Engineer: The target is an archaeal DUF488 domain-containing protein, possibly just one domain of it. The site spans a helical surface, a strand and nearby loops. The binder is a nanobody, and both chains are numbered sequentially, with no antibody scheme.

Target sequence: MKKRIFLSFMTLFTRCILSSRDLRDGLRISVMSRHTLEDGITPDPRIHHTLYDEWNRVLSAPAKFVGAYYRKEIDWKLFEKSYLEYLKEPVIAYHVENIARIAFSLPITLLCIEEKADRCHRRLLAEECQWHMPGLEVIHR

Starting nanobody: EVQLVESGGGLVQAGESLRLSCAASGSIDGIVRRGWYRQPPGKQREGVAAIFSSDRIRYAESVKGRFAISKANAKNTVYLQMNSLRPEDTAVYYCKVIVDDELYWGQGTQVTVSS

Predicted starting complex, target first:
């Protein structure tokens, strides 16, 4: 008996928001708390609305945690814990599950400013999506 | 063409322990994600424990503190240590592995916990 799932599985990608649009990206969704420079105030001129199809603020890291992390008031471990607790709140978890379900039907790319996903909330969000939809493949580009 | 072999299920009394194993064979270079899922009688499959490619471990709230997921990379094996078993842990347990962007499930192993 083969144990592979026969449904078509879509891939959830994560990328830097400044990356050029790629056919493989599918729906490009910004999960940045703000589209600003490092000061959290000045609009970042590099972030044009054409770089993303949607801006999902519900699944973004709450600005409170982002600001605290940026100001070095909390380290990555505490930021990670706080964001994961946020994603597990029932209303928020419902949104996580929804985006994971959509990714079964079409590719989705989650966008943040960081070049690499290892210390970015987009990785944590993608992992929680995969928890809810175990057939989902996650690729950090 | 990854093959998964699950073992360690069975019938036990409430409060006892079991250890499930899932050994992967075949083209297993690049295994990055491992997990255990279960399907209780008459219910949908649910997550139990996972190790993500980042090495972060996640558990279902109902098993936190009782179950422990681990891996032995040299043997391409993932384990689920299940302690303090309860009747509500009765389910078919499946291992999941992702290799080279392909998802593989084990055939399932029955765990039955009697009161």
């Amino acid at each position: 008996m083969k144990k592979r799932i026969f449904l078509s599985f879509m891939t959830l990608f994560t990328r830097c928001i400044l990356s050029s649009r790629d056919l493989r990206d599918g729906l490009r969704i910004s999960v940045m708390s703000r589209h600003t420079l490092e000061d959290g105030i000045t609009p970042d001129p590099r972030i044009h609305h054409t770089l993303y199809d949607e801006w999902n603020r519900v699944l973004s890291a709450p600005a409170k945690f982002v600001g605290a992390y940026y100001r070095k008031e909390i380290d990555w471990k505490l930021f990670e814990k706080s964001y994961l607790e946020y994603l597990k709140e029932p209303v928020i978890a419902y949104h996580v599950e929804n985006i994971a379900r959509i990714a079964f039907s079409l590719p989705i790319t989650l966008l943040c400013i960081e070049e690499k996903a290892d210390r970015c909330h987009r990785r944590l969000l993608a992992e929680e999506c995969q928890w809810h939809m175990p057939g989902l493949e996650v690729i950090h580009r | 063409e990854v093959q998964l072999v699950e073992s360690g299920g069975g019938l036990v009394q409430a409060g006892e322990s079991l250890r499930l194993s899932c050994a992967a064979s075949g083209s297993i270079d690049g295994i990055v994600r491992r997990g255990w899922y279960r399907q209780p009688p008459g219910k949908q499959r649910e997550g139990v424990a996972a190790i993500f490619s980042s090495d972060r471990i996640r558990y279902a709230e109902s098993v936190k503190g009782r179950f422990a997921i681990s891996k032995a990379n040299a043997k391409n094996t993932v384990y689920l240590q299940m302690n303090s078993l309860r009747p509500e842990d009765t389910a078919v347990y499946y291992c999941k592995v992702i290799v080279d962007d392909e998802l593989y499930w084990g055939q399932g192993t029955q765990v039955t916990v009697s009161s």

Analyst: Nothing here has been measured: the structures and all changes in binding are computed. At the start, the binder's CDR2 lies against the target's helical residues, including Glu127, Glu128 and Trp131, while CDR3 and the framework meet the stretch from Pro134 to Glu137.

Engineer: What happens with glutamate in place of the binder's Ser54, arginine in place of Glu102 and serine in place of Leu103?

Analyst: Predicted affinity increases greatly, making this the running best. The pose shifts, and CDR2 position 54 trades hydrogen bonds to the target's Arg123 and Glu127 for a salt bridge with Lys77. In CDR3, Leu103 rested on the target's Gly135, whereas serine hydrogen-bonds to Glu137 through both backbone and side chain. Arg102 only grazes Glu137. No single replacement can take the credit.

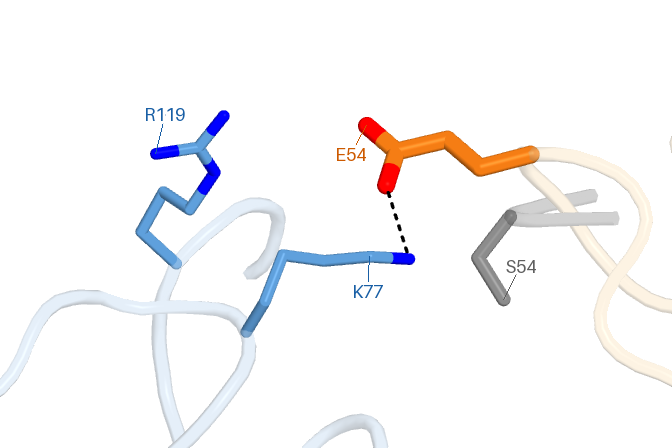
Glutamate in place of Ser54 near the target's Lys77 and Arg119, designs superimposed, with old side chains gray, new ones orange and target residues blue. The close-ups each come from a single predicted structure, whose polar contacts are dashed; some don't hold up in repeat predictions, and the text doesn't count them.

Engineer: And lysine in place of Arg58, in CDR2?

Analyst: There is a large decrease in predicted affinity. Arginine forms a salt bridge with the target's Glu128 and packs against Trp131 and Lys88; with lysine, no reliable pose emerges. The charge is unchanged, so arginine's reach or flat tip may matter in this setting.

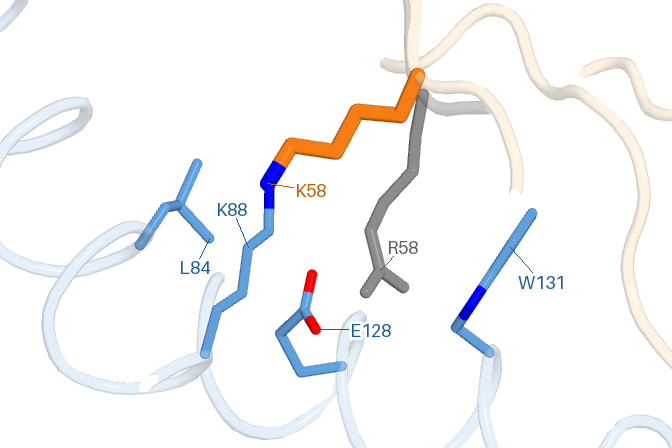
Lysine in place of Arg58, designs superimposed, with the target's Lys88, Glu128 and Trp131.

Engineer: What about lysine in place of Arg58 together with valine in place of Ile31?

Analyst: Predicted affinity again decreases sharply, and the pose is uncertain. Ile31, in CDR1, has no stable contact with the target, and shortening it does not offset the lysine.

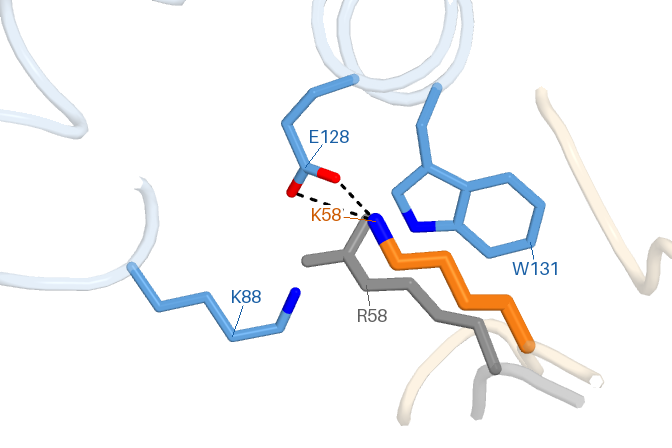
Lysine in place of Arg58, beside the target's Lys88, Glu128 and Trp131.

Engineer: Alanine in place of Ser103?

Analyst: That brings a steep decrease in predicted affinity, with no dependable pose. Alanine removes just the hydroxyl, which suggests that serine's side-chain hydrogen bond to the target's Glu137 helps anchor CDR3.

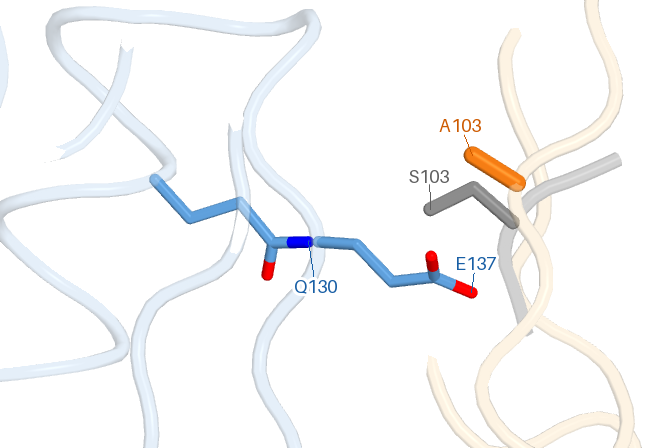
Alanine in place of Ser103, near the target's Gln130 and Glu137.

Engineer: How does CDR2 take leucine in place of Ala50, tyrosine in place of Arg58 and arginine in place of Tyr59?

Analyst: Predicted affinity decreases greatly. All three original residues lie by the target's Trp131, Tyr59 only marginally. Crowding there or losing the bridge to Glu128 could be responsible, but the design has no trustworthy pose to check.

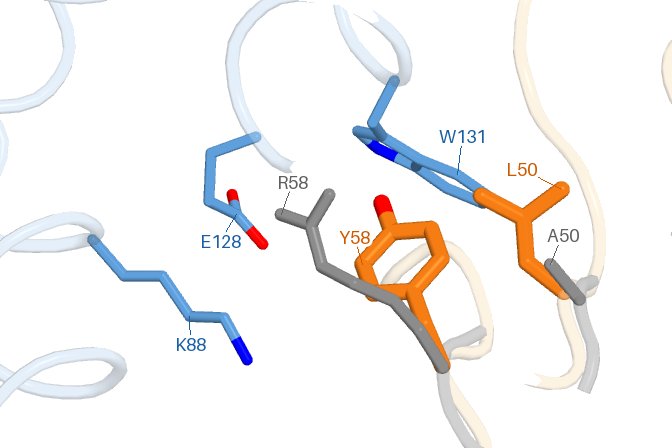
Tyrosine in place of Arg58 and leucine in place of Ala50, designs superimposed, with the target's Lys88, Glu128 and Trp131.

Engineer: Leucine in place of Ser53, also in CDR2?

Analyst: Predicted affinity increases, and the leucine joins the running best. Both side chains merely brush the target's Arg123, so the contacts don't explain the gain.

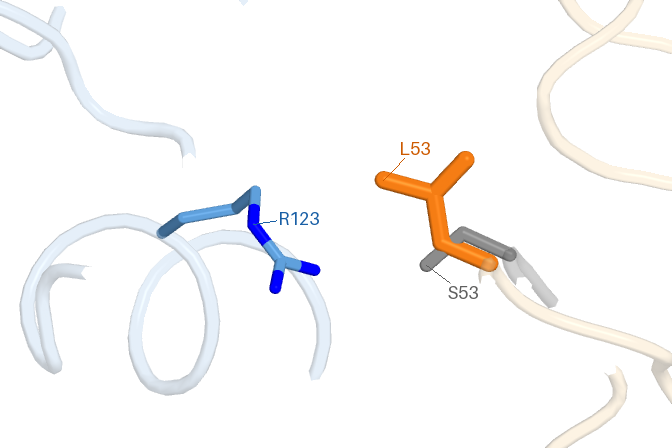
Leucine in place of Ser53, near the target's Arg123.

Engineer: Tyrosine in place of Glu54, methionine in place of Arg58 and glutamine in place of Ser103?

Analyst: The decrease in predicted affinity is large, and the pose is unresolved. In the running best, Glu54 now pairs with the target's Arg119, and Arg58 with Glu128. Neutral side chains forfeit both salt bridges, and glutamine may be too long to copy serine's bond to Glu137.

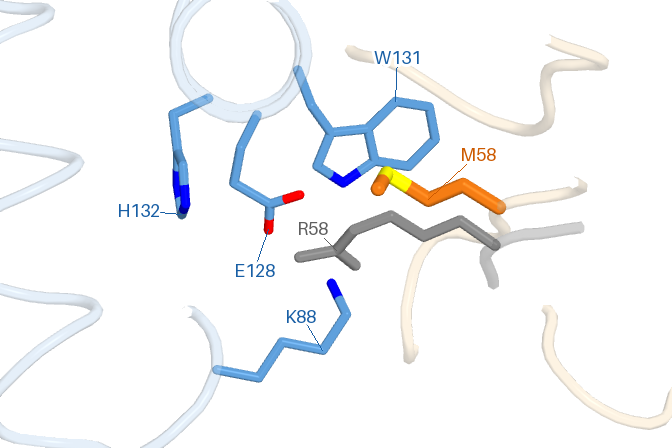
Methionine in place of Arg58, with the target's Lys88, Glu128, Trp131 and His132.

Engineer: What about serine in place of Arg33, in CDR1, and tyrosine in place of Phe52, in CDR2?

Analyst: Predicted affinity increases, so both are carried forward. Serine gives up arginine's salt bridge to the target's Glu127 and hydrogen bond to Gln130, while tyrosine packs on Glu127 as phenylalanine did. The binder's framework Tyr37 now bonds to Gln130, and Leu53 settles against the target's Asp118, though Asp101 loses its hold on the strand. Removing a long side chain may let its neighbours fit better, but the two replacements aren't separated.

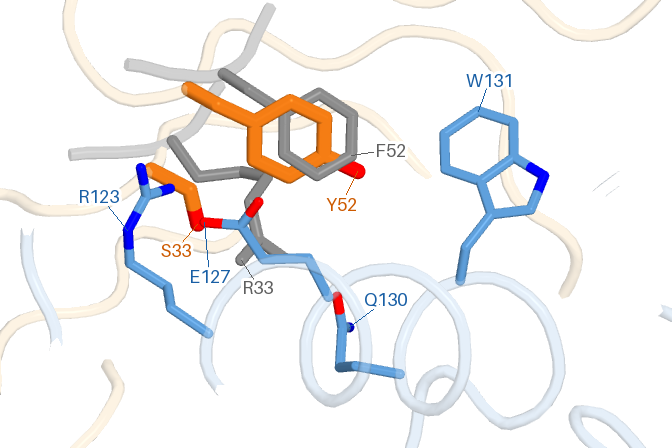
Tyrosine in place of Phe52 and serine in place of Arg33, with the target's Arg123, Glu127, Gln130 and Trp131.

Engineer: Arginine in place of Asp101, in CDR3?

Analyst: Predicted affinity decreases a great deal. Aspartate hardly reaches the target's Ile139, whereas arginine packs on Ile139 and Arg141 and bonds to the His140 backbone. But the binder's Lys96 and Asp100 lose hydrogen bonds to the backbone of the target's Leu136 and His140, and Ile98 leaves Gln130. The new contacts seem to cost the loop its seating.

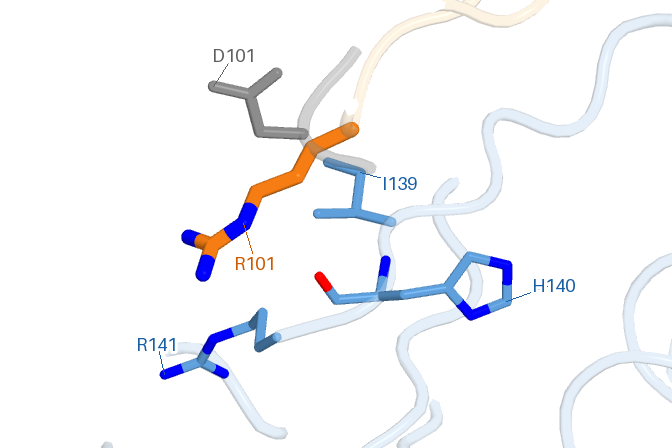
Arginine in place of Asp101, beside the target's Ile139, His140 and Arg141.

Engineer: Aspartate in place of Leu53, leucine in place of Val99 and asparagine in place of Ser103?

Analyst: This design shows a decrease in predicted affinity. Asparagine keeps the bonds to the target's Glu137 and adds one to the Leu136 backbone, and position 99 had little contact to lose. Asp53, however, drops leucine's packing on the target's Asp118 and Arg123, and the binder's Glu54 swaps its Arg119 bridge for one with Lys77. Repulsion between Asp53 and Asp118 is a plausible cause.

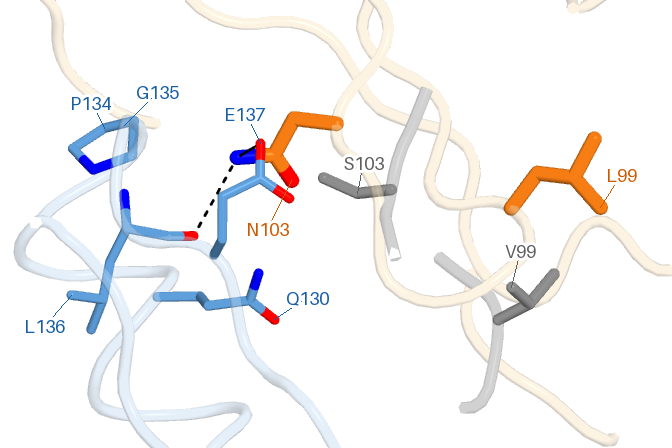
Asparagine in place of Ser103 and leucine in place of Val99, with the target's Gln130 and Pro134 through Glu137.

Engineer: And serine in place of Leu53, alone?

Analyst: Predicted affinity decreases. Serine only skims the target's Arg123 and loses the packing on Asp118, and the binder's Tyr37 and Lys96 lose hydrogen bonds. Leucine has now outdone serine in two backgrounds, so nonpolar bulk appears useful even among charged residues.

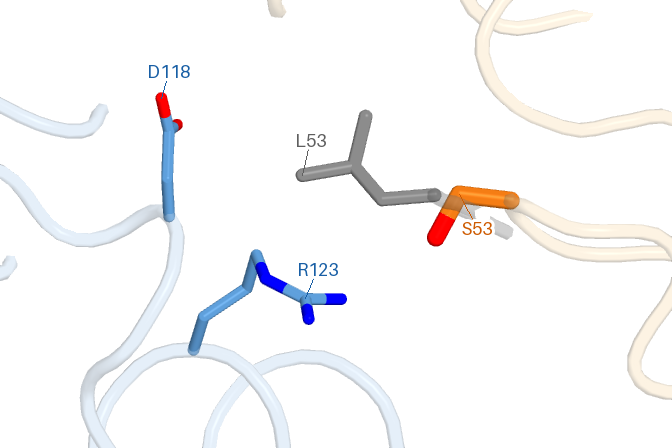
Serine in place of Leu53, near the target's Asp118 and Arg123.

Engineer: Isoleucine in place of Arg58?

Analyst: A large decrease in predicted affinity follows. Isoleucine still packs on the target's Trp131 but cannot pair with Glu128, and the binder's Arg56 loses its bridge to the target's Glu80. Packing alone seems insufficient here.

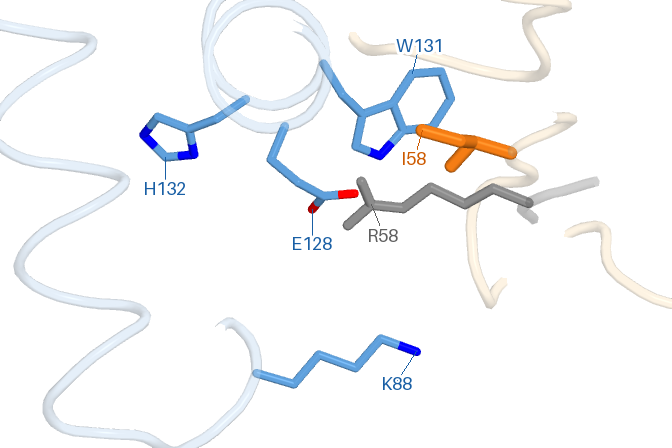
Isoleucine in place of Arg58, with the target's Lys88, Glu128, Trp131 and His132.

Engineer: Arginine in place of Glu54, serine in place of Arg56 and threonine in place of Ser103?

Analyst: Predicted affinity decreases steeply, with no credible pose. Position 54 turns positive where it paired with the target's Arg119, serine cannot reproduce Arg56's bridges to Glu80 and Glu127, and threonine adds a branch beside Glu137. Any of these could contribute.

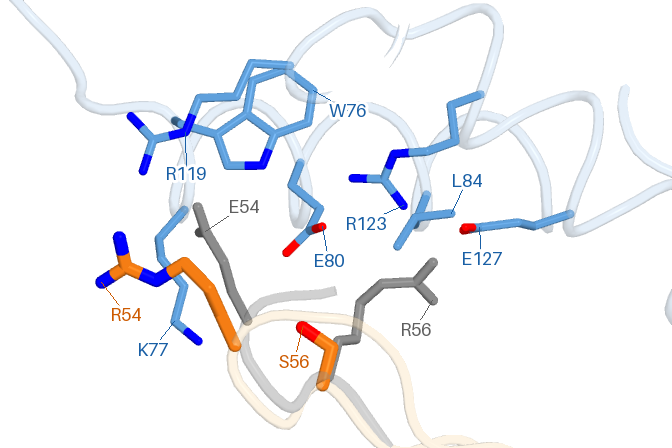
Serine in place of Arg56 and arginine in place of Glu54, designs superimposed, with the target's Glu80, Arg119 and Glu127.

Engineer: Aspartate in place of Glu54, leucine in place of Arg58 and tyrosine in place of Val99?

Analyst: Predicted affinity decreases heavily, and the pose is in doubt. Leucine, like isoleucine, has no charge for the target's Glu128. Aspartate may also fall short of Arg119, and tyrosine adds bulk where valine scarcely met Val138.

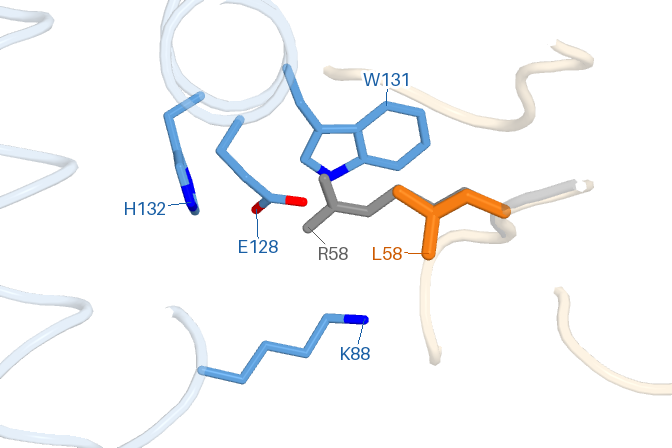
Leucine in place of Arg58, designs superimposed, with the target's Lys88, Glu128, Trp131 and His132.

Engineer: Lysine in place of Arg58, combined with arginine in place of Asp101?

Analyst: Predicted affinity decreases, though less than with Arg101 alone. Lysine here preserves the bridge to the target's Glu128 and the packing on Trp131. Arg101 again reaches the strand while the binder's Ile98 and Asp100 lose contacts, making it the likelier cause.

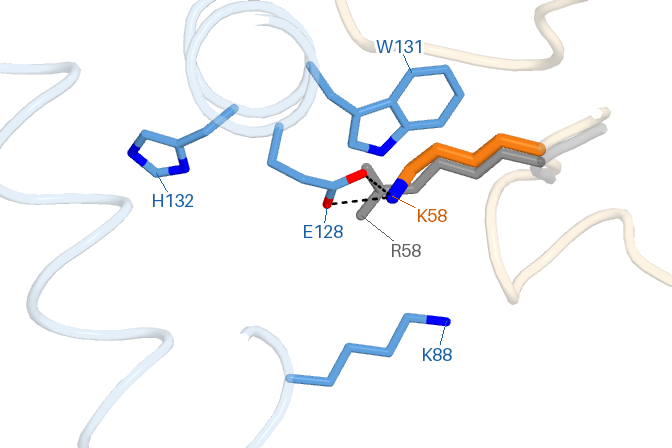
Lysine in place of Arg58, near the target's Lys88, Glu128, Trp131 and His132.

Engineer: Methionine in place of Glu54 and leucine in place of Asp101?

Analyst: The result is a large decrease in predicted affinity. Methionine touches the target's Arg119 but gives up the salt bridge. Leucine packs on Ile139, while the binder's Lys96, Ile98 and Asp100 lose the same contacts as with Arg101 alone. Larger side chains at 101 may displace CDR3.

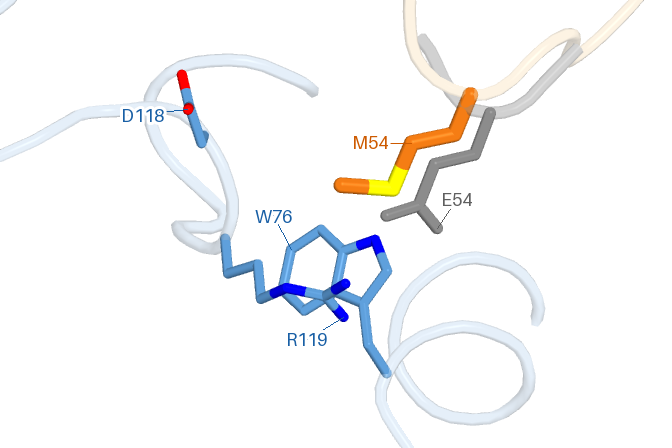
Methionine in place of Glu54, with the target's Trp76, Asp118 and Arg119.

Engineer: Lysine in place of Ala50, arginine in place of Tyr52 and serine in place of Arg58?

Analyst: Predicted affinity decreases greatly, and no convincing pose appears. The design removes the ring lying on the target's Glu127 and the bridge to Glu128, and puts a long charged chain near Trp131. Adding positive charge elsewhere in CDR2 apparently doesn't compensate.

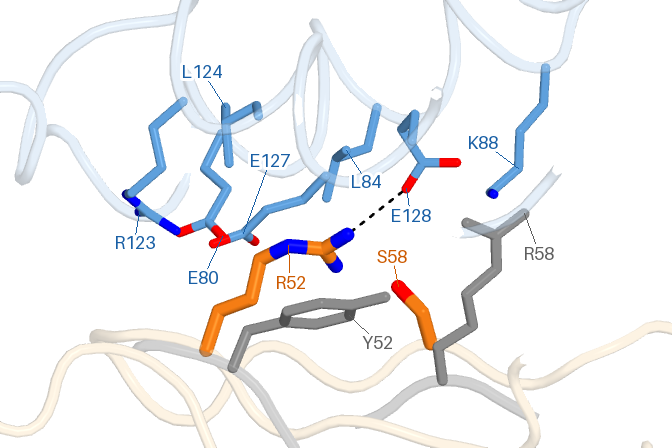
Arginine in place of Tyr52 and serine in place of Arg58, designs superimposed, with the target's Arg123, Glu127 and Glu128.

Engineer: Tyrosine in place of Val32, lysine in place of Arg58 and serine in place of Asp100?

Analyst: Predicted affinity increases, and this becomes the running best. In CDR1, valine made only glancing contacts, whereas tyrosine packs on the target's Arg123 and His140 and hydrogen-bonds to Asp118. Ser100 keeps the backbone bond with His140 while removing a negative charge near Asp118. Lys58 retains arginine's contacts with Glu128 and Trp131. The gain belongs to the three together.

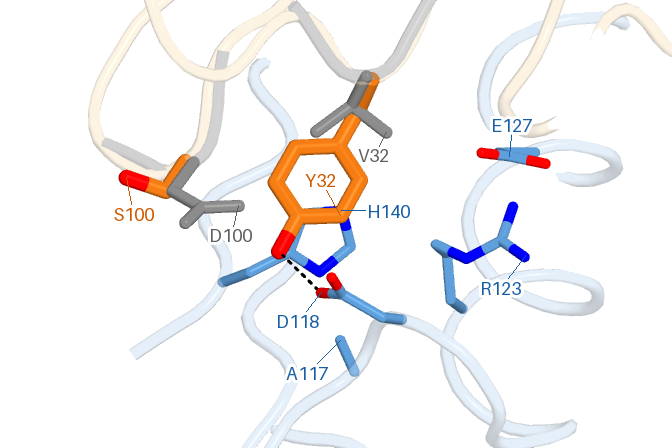
Tyrosine in place of Val32 and serine in place of Asp100, with the target's Asp118, Arg123 and His140.

Engineer: Which design is best overall?

Analyst: That one, with a confidently modelled interface and a large increase in predicted affinity over the start. It carries Tyr32, Ser33, Tyr52, Leu53, Glu54, Lys58, Ser100, Arg102 and Ser103.

Final sequence: EVQLVESGGGLVQAGESLRLSCAASGSIDGIYSRGWYRQPPGKQREGVAAIYLEDRIKYAESVKGRFAISKANAKNTVYLQMNSLRPEDTAVYYCKVIVSDRSYWGQGTQVTVSS

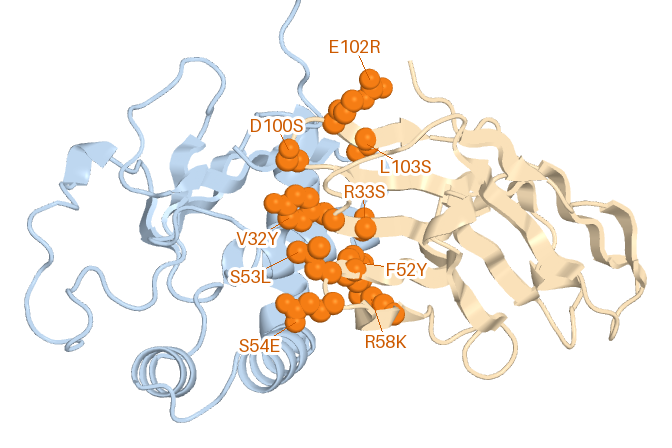
The whole final complex, target pale blue and binder pale orange, with side chains that differ from the start as orange spheres.

Engineer: So what does this target want from a binder?

Analyst: The predictions favor matched charges in CDR2: Glu54 for the target's Arg119, Arg56 for Glu80 and Glu127, and a positive residue at 58 that reaches Glu128 while lying on Trp131. Arginine serves there, and lysine only in the later backgrounds. They also favor bulk around the target's Asp118 and Arg123, from Leu53 and probably Tyr32, with an aromatic ring at 52 over Glu127.

Along the strand, they favor a small hydrogen-bonding side chain at 103 for the target's Glu137, and a CDR3 seated so that Lys96 and Ser100 bond to the target's backbone. The binder's Tyr37, Arg45 and Trp105 pack around the target's Pro134. The choices to avoid are neutral residues at 58, serine at 53, alanine at 103 and, probably, loss of the acid at 54 or large side chains at 101, whose new contacts come with losses elsewhere in the loop.